Q: The target is a bacterial glutaredoxin: MTVKVYSTKTCPWCVKVKEYLDSLHVAFDEVDVSADREAAMELVKKTKQMGVPVTQIEDRFIVGYDPGSLETCLREAGLL

The starting nanobody, numbered sequentially along the chain, is: QVQLVESGGGSAQPGGSLRLSCAVSGSDFRVIAAGWFRQAPGKQRELVARINRRDGRTNYADSVKGRFTISRDNGWNTVYLQSNSLKPEDSAVYYCNVIADLLGLHLVREYWGQGTQVTVSS

Structure prediction before any mutation:
């Protein structure tokens, strides 16, 4: 998969991101940063912060619920 | 950091035209999409027009199709909205919007201008 969503189990905005991607019929992997230390470290390295949701599309990271950036990056990656 | 400053707003009569401009400034970024949104009193902010850098495709709200045209300069330092055949219902604050790659960070962010008022008399 070229799309990953960094999330935790109790994250309402993570649900919003996943619902948005589902509405676009975009497949994604979920990464639970509370259960995966390496993923949490990668998140901090790439985004300079520890919050979720973060969506990775190829080598781009989008912090938070940001449909405009998500759609743009998905189109650039050929997934829309 | 990216900063957006809109200009070209003001008053128009029905059937008139306005050209909105959005100056894009800052360092260490590359614009990948730009757009215009608007918000009238008591309404939600709505997309008016968007243009994508990769393929140049544009998208317009149904309410402005055929009347409004989004464009930009070659360097993406200025984004424009040519607003023709204006109607009273086009009255709103218009916001410039940019989606940018932040060079060196693998991060994409959305940026907004402060807005410029467009008022079309009834």
């Amino acid at each position: 998969m070229t799309v990953k969503v960094y999330s935790t189990k109790t994250c309402p905005w993570c649900v919003k991101v996943k619902e948005y991607l589902d509405s676009l019929h975009v497949a994604f992997d979920e990464v639970d940063v509370s259960a995966d230390r390496e993923a949490a470290m990668e998140l901090v390295k790439k985004t300079k912060q520890m919050g979720v949701p973060v969506t990775q599309i190829e080598d781009r990271f989008i912090v938070g619920y940001d449909p405009g950036s998500l759609e743009t990056c998905l189109r650039e990656a050929g997934l829309l | 950091q990216v900063q957006l400053v809109e200009s070209g707003g003001g008053s128009a009569q029905p059937g008139g035209s306005l050209r909105l401009s959005c100056a894009v400034s800052g360092s260490d970024f590359r614009v990948i999409a730009a757009g215009w949104f608007r918000q009238a009193p008591g309404k939600q902010r709505e997309l008016v027009a968007r243009i994508n850098r990769r393929d140049g495709r544009t998208n317009y709200a149904d309410s402005v199709k055929g009347r409004f045209t989004i464009s930009r300069d070659n360097g993406w330092n200025t984004v424009y909205l040519q607003s023709n055949s204006l109607k009273p219902e086009d009255s709103a604050v218009y916001y410039c919007n940019v989606i940018a790659d932040l060079l060196g960070l693998h991060l994409v962010r959305e940026y907004w201008g402060q807005g410029t008022q467009v008022t079309v008399s009834s």

A: All structures and binding outcomes here are computed predictions rather than laboratory measurements.

Q: How does the binder fare with R30->I + R50->E? R30 has no lasting target contact, while R50 forms a salt bridge with target E71.

A: Predicted binding is weaker, so the starting design stays. No reliable pose emerges. E50 would face E71 with a like charge, a plausible cause, though R30->I may contribute.

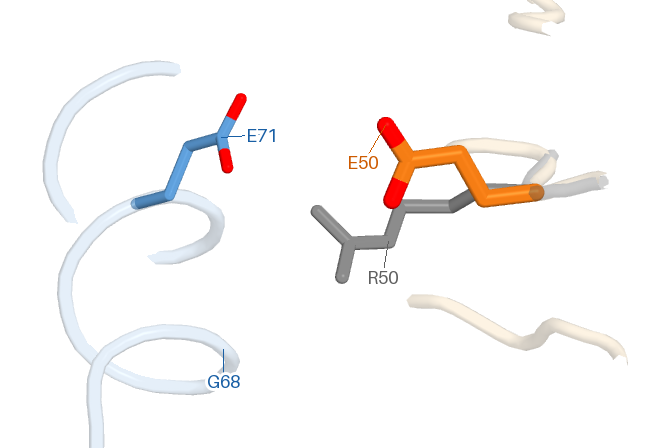
R50->E overlaid on the earlier pose near target G68 and E71, with the old side chain gray, the new one orange and target residues blue. Dashes in these pictures mark polar contacts in a single prediction; the text goes by what most predictions agree on, which may be fewer bonds.

Q: What about A33->V in CDR1, where alanine only grazes target T72?

A: It is predicted to boost binding greatly and is carried forward. V33 rests against T72, probably filling space that alanine leaves empty. Binder I32 also gains contact with target E76, and binder R54 forms a salt bridge to it.

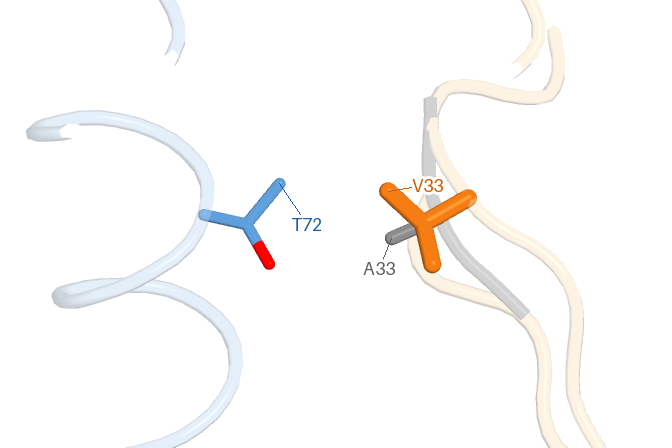
A33->V beside target T72.

Q: And I32->L + I99->F? I32 touches target T72 and E76, while I99, in CDR3, lies against target G68, S69 and T72.

A: This ranks far lower than the best design so far and has no dependable pose. The ring may crowd the target helix in this setting, but the pair cannot separate the two effects.

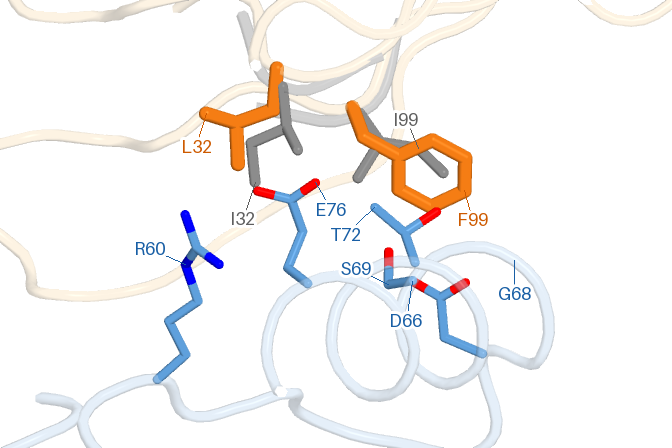
I32->L + I99->F overlaid on the earlier pose, with target R60, D66, G68, S69, T72 and E76.

Q: What does V33->Y + H106->F do? V33 contacts target T72. H106 touches target K46 and F61, and hydrogen-bonds to F61 backbone to backbone.

A: The modelled interaction gets much weaker. The binder sits differently, with Y33 against target T10 and F106 against target W13 and Y65, bonding to the Y65 backbone. Tyrosine may be too bulky for the original site, though either mutation could drive the move.

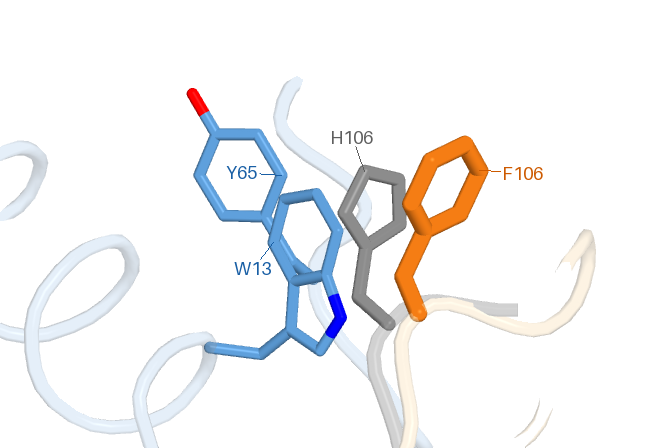
H106->F with target W13 and Y65, the old binder overlaid on the new pose.

Q: What happens with I99->F alone, replacing the isoleucine against target G68, S69 and T72?

A: It is predicted to be severely damaging, and the pose becomes uncertain. With these neighbours, the rigid ring apparently cannot fit where isoleucine does.

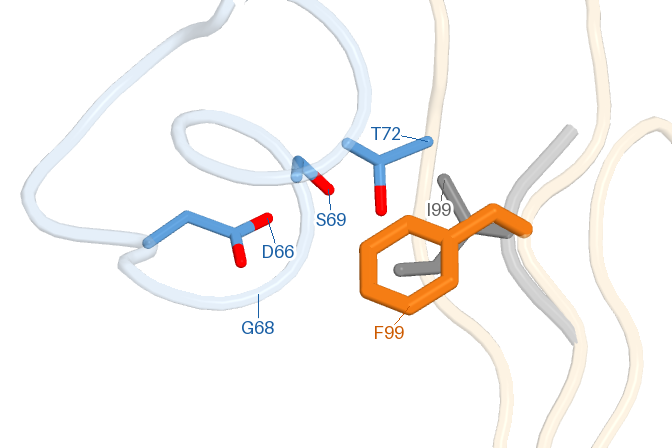
I99->F overlaid on the earlier pose, with target D66, G68, S69 and T72.

Q: How about I32->L + E110->S? I32 meets target T72 and E76, and E110 sits close to the similarly charged target D66.

A: The pair is predicted to be advantageous and becomes the best design so far. S110 hydrogen-bonds to target D66 and S69, L32 keeps T72, and binder V108 gains S69. Binder R54 loses its E76 salt bridge, and H106 its packing against target F61. Trading repulsion for hydrogen bonds is a likely benefit, although neither mutation is isolated.

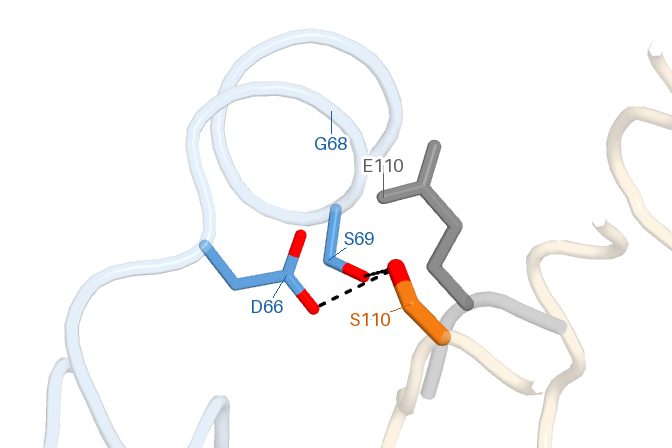
E110->S with target D66, G68 and S69.

Q: What comes of L107->M + S110->E? L107 lies against target T47 and F61, and S110 bonds to target D66 and S69.

A: Predicted binding is far weaker, with no trustworthy pose. Glutamate would return a negative charge to the vicinity of D66, and methionine may fit less well than leucine.

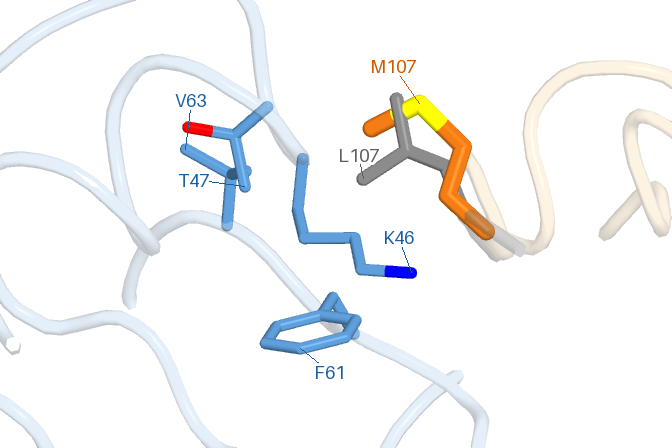
L107->M overlaid on the earlier pose, with target K46, T47, F61 and V63.

Q: And L105->Q + V108->Q? L105 only brushes target K46 and K48. V108 contacts target R60, S69 and C73 and pairs with the F61 backbone.

A: These are predicted to diminish binding sharply. The binder finds no convincing placement. V108 is the more engaged residue, so burying a polar amide there is the likelier problem.

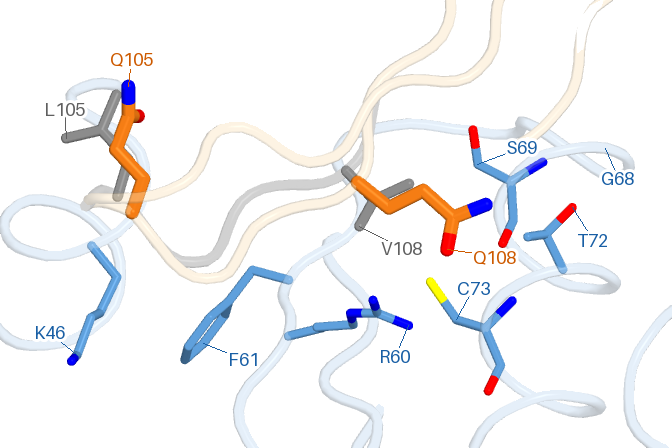
L105->Q + V108->Q overlaid on the earlier pose, with target K46, R60, F61, G68, S69, T72 and C73.

Q: What about D101->E + V108->F? D101 has a salt bridge with target R60, and V108 sits among target R60, S69 and C73.

A: The design ranks far lower, and its pose is unreliable. Phenylalanine may overfill valine's space, or the longer acid may misalign the salt bridge.

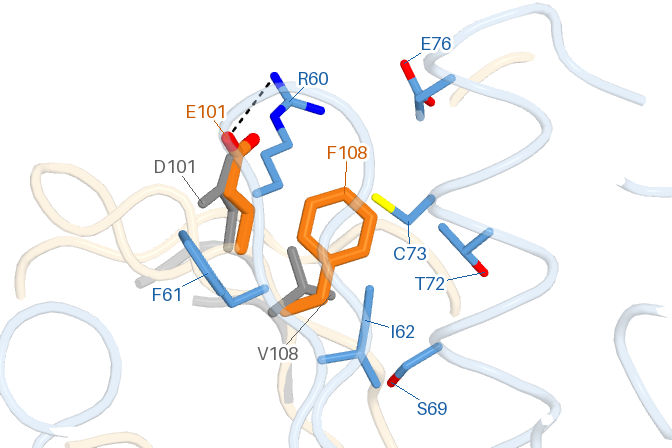
D101->E + V108->F with target R60, F61, I62, S69, T72, C73 and E76.

Q: How does V33->A + H106->N compare? V33 touches target T72, and H106 bonds to the backbone of target F61.

A: The modelled interaction gets weaker. N106 keeps the backbone bond, but A33 hardly reaches T72. That lost packing fits the earlier gain from valine, though asparagine's share is unknown.

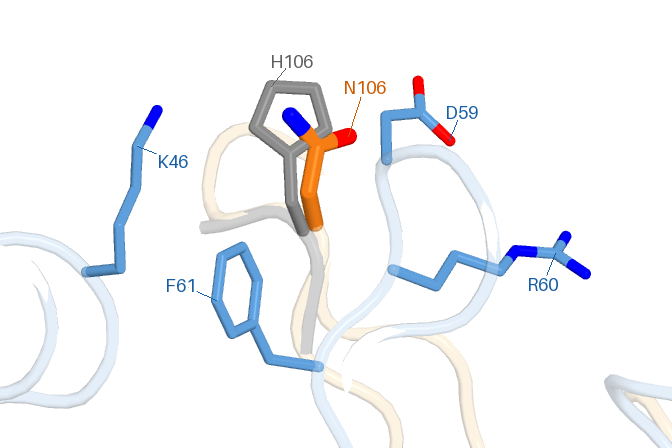
H106->N with target K46, D59, R60 and F61.

Q: What follows from L32->R + V108->M? L32 contacts target T72, while V108 meets target R60, S69, C73 and the F61 backbone.

A: Together they are predicted to be very damaging. M108 keeps those contacts and adds T72, but R32 approaches the positive R60. Binder L107 loses target T47, and S110 loses hydrogen bonds to target D66 and S69. Repulsion and extra bulk could both disturb the fit.

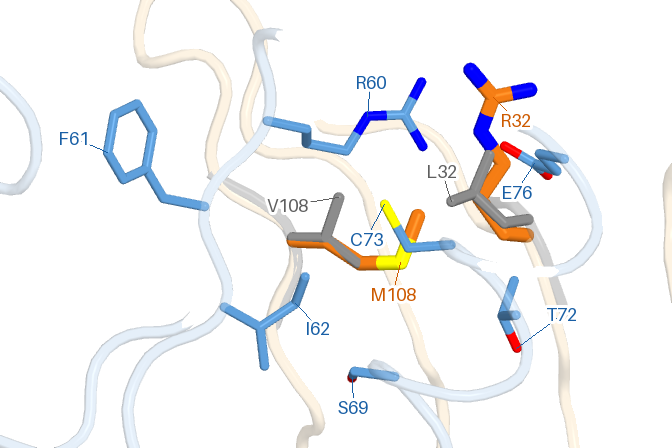
L32->R + V108->M with target R60, F61, I62, S69, T72, C73 and E76.

Q: And I99->F + L107->V? I99 rests against target G68, S69 and T72, and L107 against target T47 and F61.

A: Predicted binding is stronger, making this the best design so far. The pose shifts: F99 lies against target D66, and V107 only skims target K46, F61 and V63. Binder R30 gains a salt bridge with target E76, despite nearing R60, and L32 moves from target T72 to S69. Both earlier F99 designs have L107 and E110, so V107, S110 or both may allow a pose that accommodates the ring.

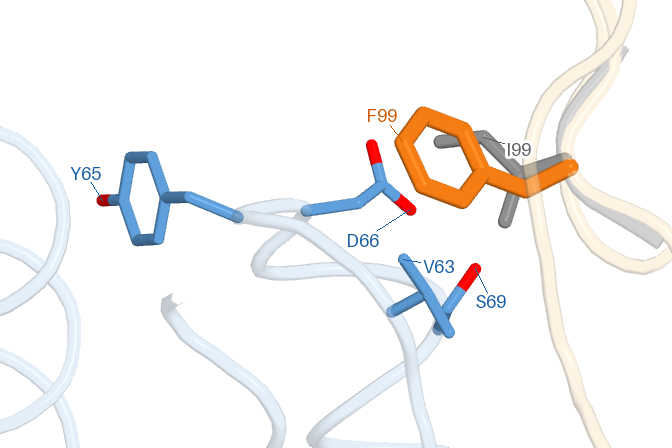
I99->F with target V63, Y65, D66 and S69, the old binder overlaid on the new pose.

Q: What does F99->T do to the position that now touches target D66?

A: It is predicted to diminish binding greatly. T99 still touches D66 and adds a hydrogen bond, but binder V33 loses its D66 contact. In this pose, the ring's broad surface seems worth more than that bond.

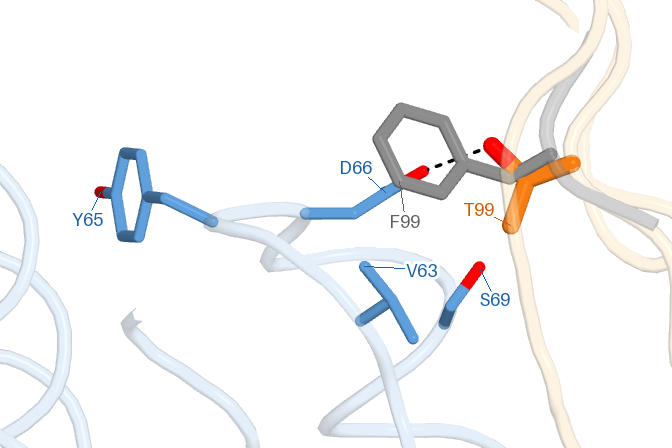
F99->T with target V63, Y65, D66 and S69.

Q: How about R54->Y + V108->L? R54, in CDR2, forms a salt bridge with target E71 and touches T72 and the like-charged R75. V108 contacts target R60 and I62 and pairs with the F61 and V63 backbones.

A: The modelled interaction gets far weaker. Y54 keeps T72 and R75 but cannot form the salt bridge. L108 keeps I62 and the backbone bonds but loses R60, and binder V33 loses target D66. The missing charge pair and the bulkier leucine are both plausible causes.

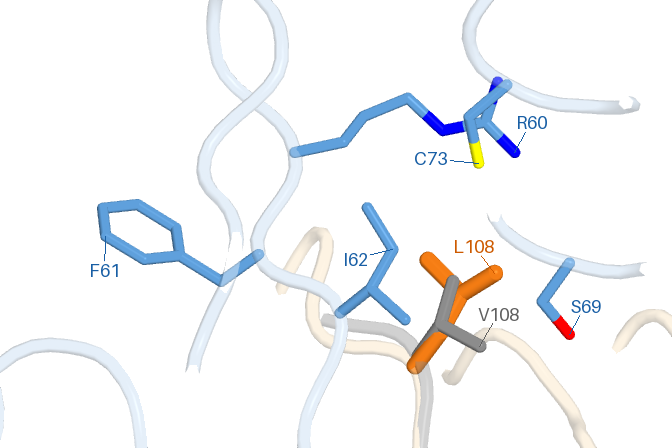
V108->L with target R60, F61, I62, S69 and C73.

Q: What about V33->A + F99->I? V33 now touches target D66 and G68, and F99 touches D66.

A: It ranks lower. The pose shifts, returning I99 to target G68, S69 and T72, while A33 only grazes T72. Binder R30 and R54 lose their salt bridges to target E76 and E71, respectively, though R54 gains contact with E76. V33 and F99 together may support the pose that permits those bridges.

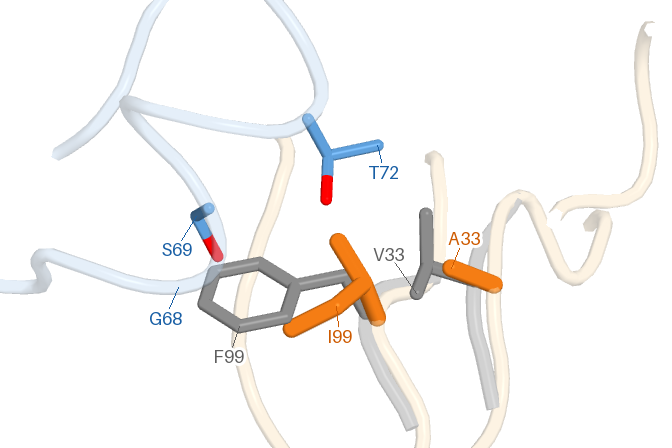
V33->A + F99->I with target G68, S69 and T72, the old binder overlaid on the new pose.

Q: And L32->R + R54->Q? L32 lies against target S69. R54 bridges to target E71 and touches T72 and R75.

A: Predicted binding is much weaker. In a shifted pose, R32 takes over binder R30's salt bridge with target E76 but sits near the positive R60. Q54 holds no lasting contact. Losing R54's interactions probably hurts, and R32 may add to the cost.

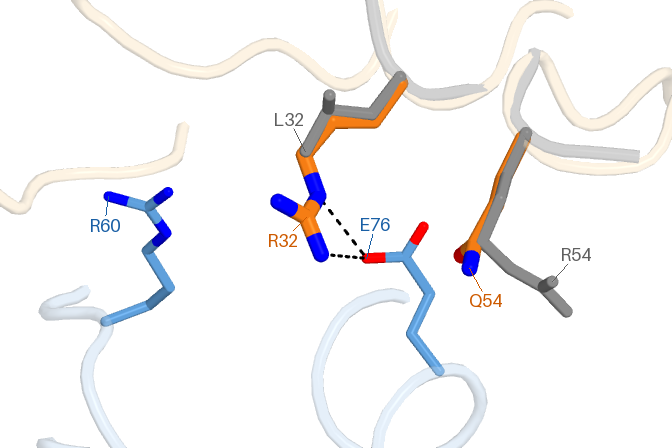
L32->R + R54->Q with target R60 and E76, the old binder overlaid on the new pose.

Q: Which design is best overall?

A: The one carrying I32->L + A33->V + I99->F + L107->V + E110->S ranks far higher than the start and has a confidently predicted interface: QVQLVESGGGSAQPGGSLRLSCAVSGSDFRVLVAGWFRQAPGKQRELVARINRRDGRTNYADSVKGRFTISRDNGWNTVYLQSNSLKPEDSAVYYCNVFADLLGLHVVRSYWGQGTQVTVSS

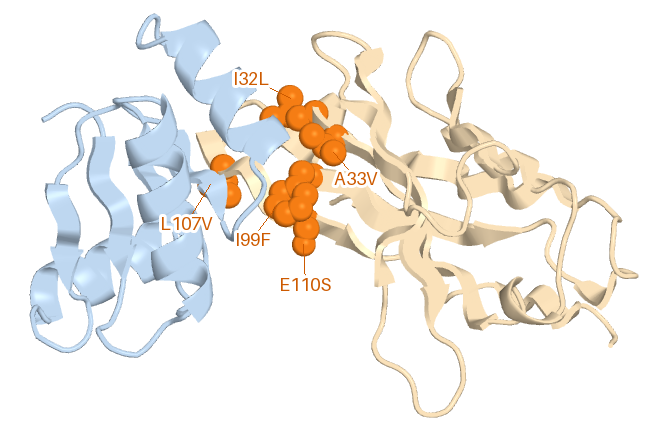
The whole final complex, with the target pale blue, the binder pale orange and side chains that differ from the start as orange spheres.

Q: What does this target want from a binder?

A: The predictions favor a CDR3 that pairs with the target's strand, backbone to backbone, through H106 to target F61 and V108 to target F61 and V63. Binder R109 also rests against V63. Position 108 appears to need compact valine, since every design with a larger residue there ranks far lower, although each carries a second mutation.

They also favor moderate hydrophobic side chains, L32 and V33, against target D66, G68 and S69. F99 suits the surface at D66, but is favored only in the design that also has V107 and S110. Complementary charges complete the interface: binder R30 with target E76, R54 with target E71, and D101 with target R60.

The clearest things to avoid are alanine at 33 and threonine in place of F99. Paired mutations also argue, less directly, against tyrosine at 33, arginine at 32, glutamate at 50 or 110, and removing the charge at 54.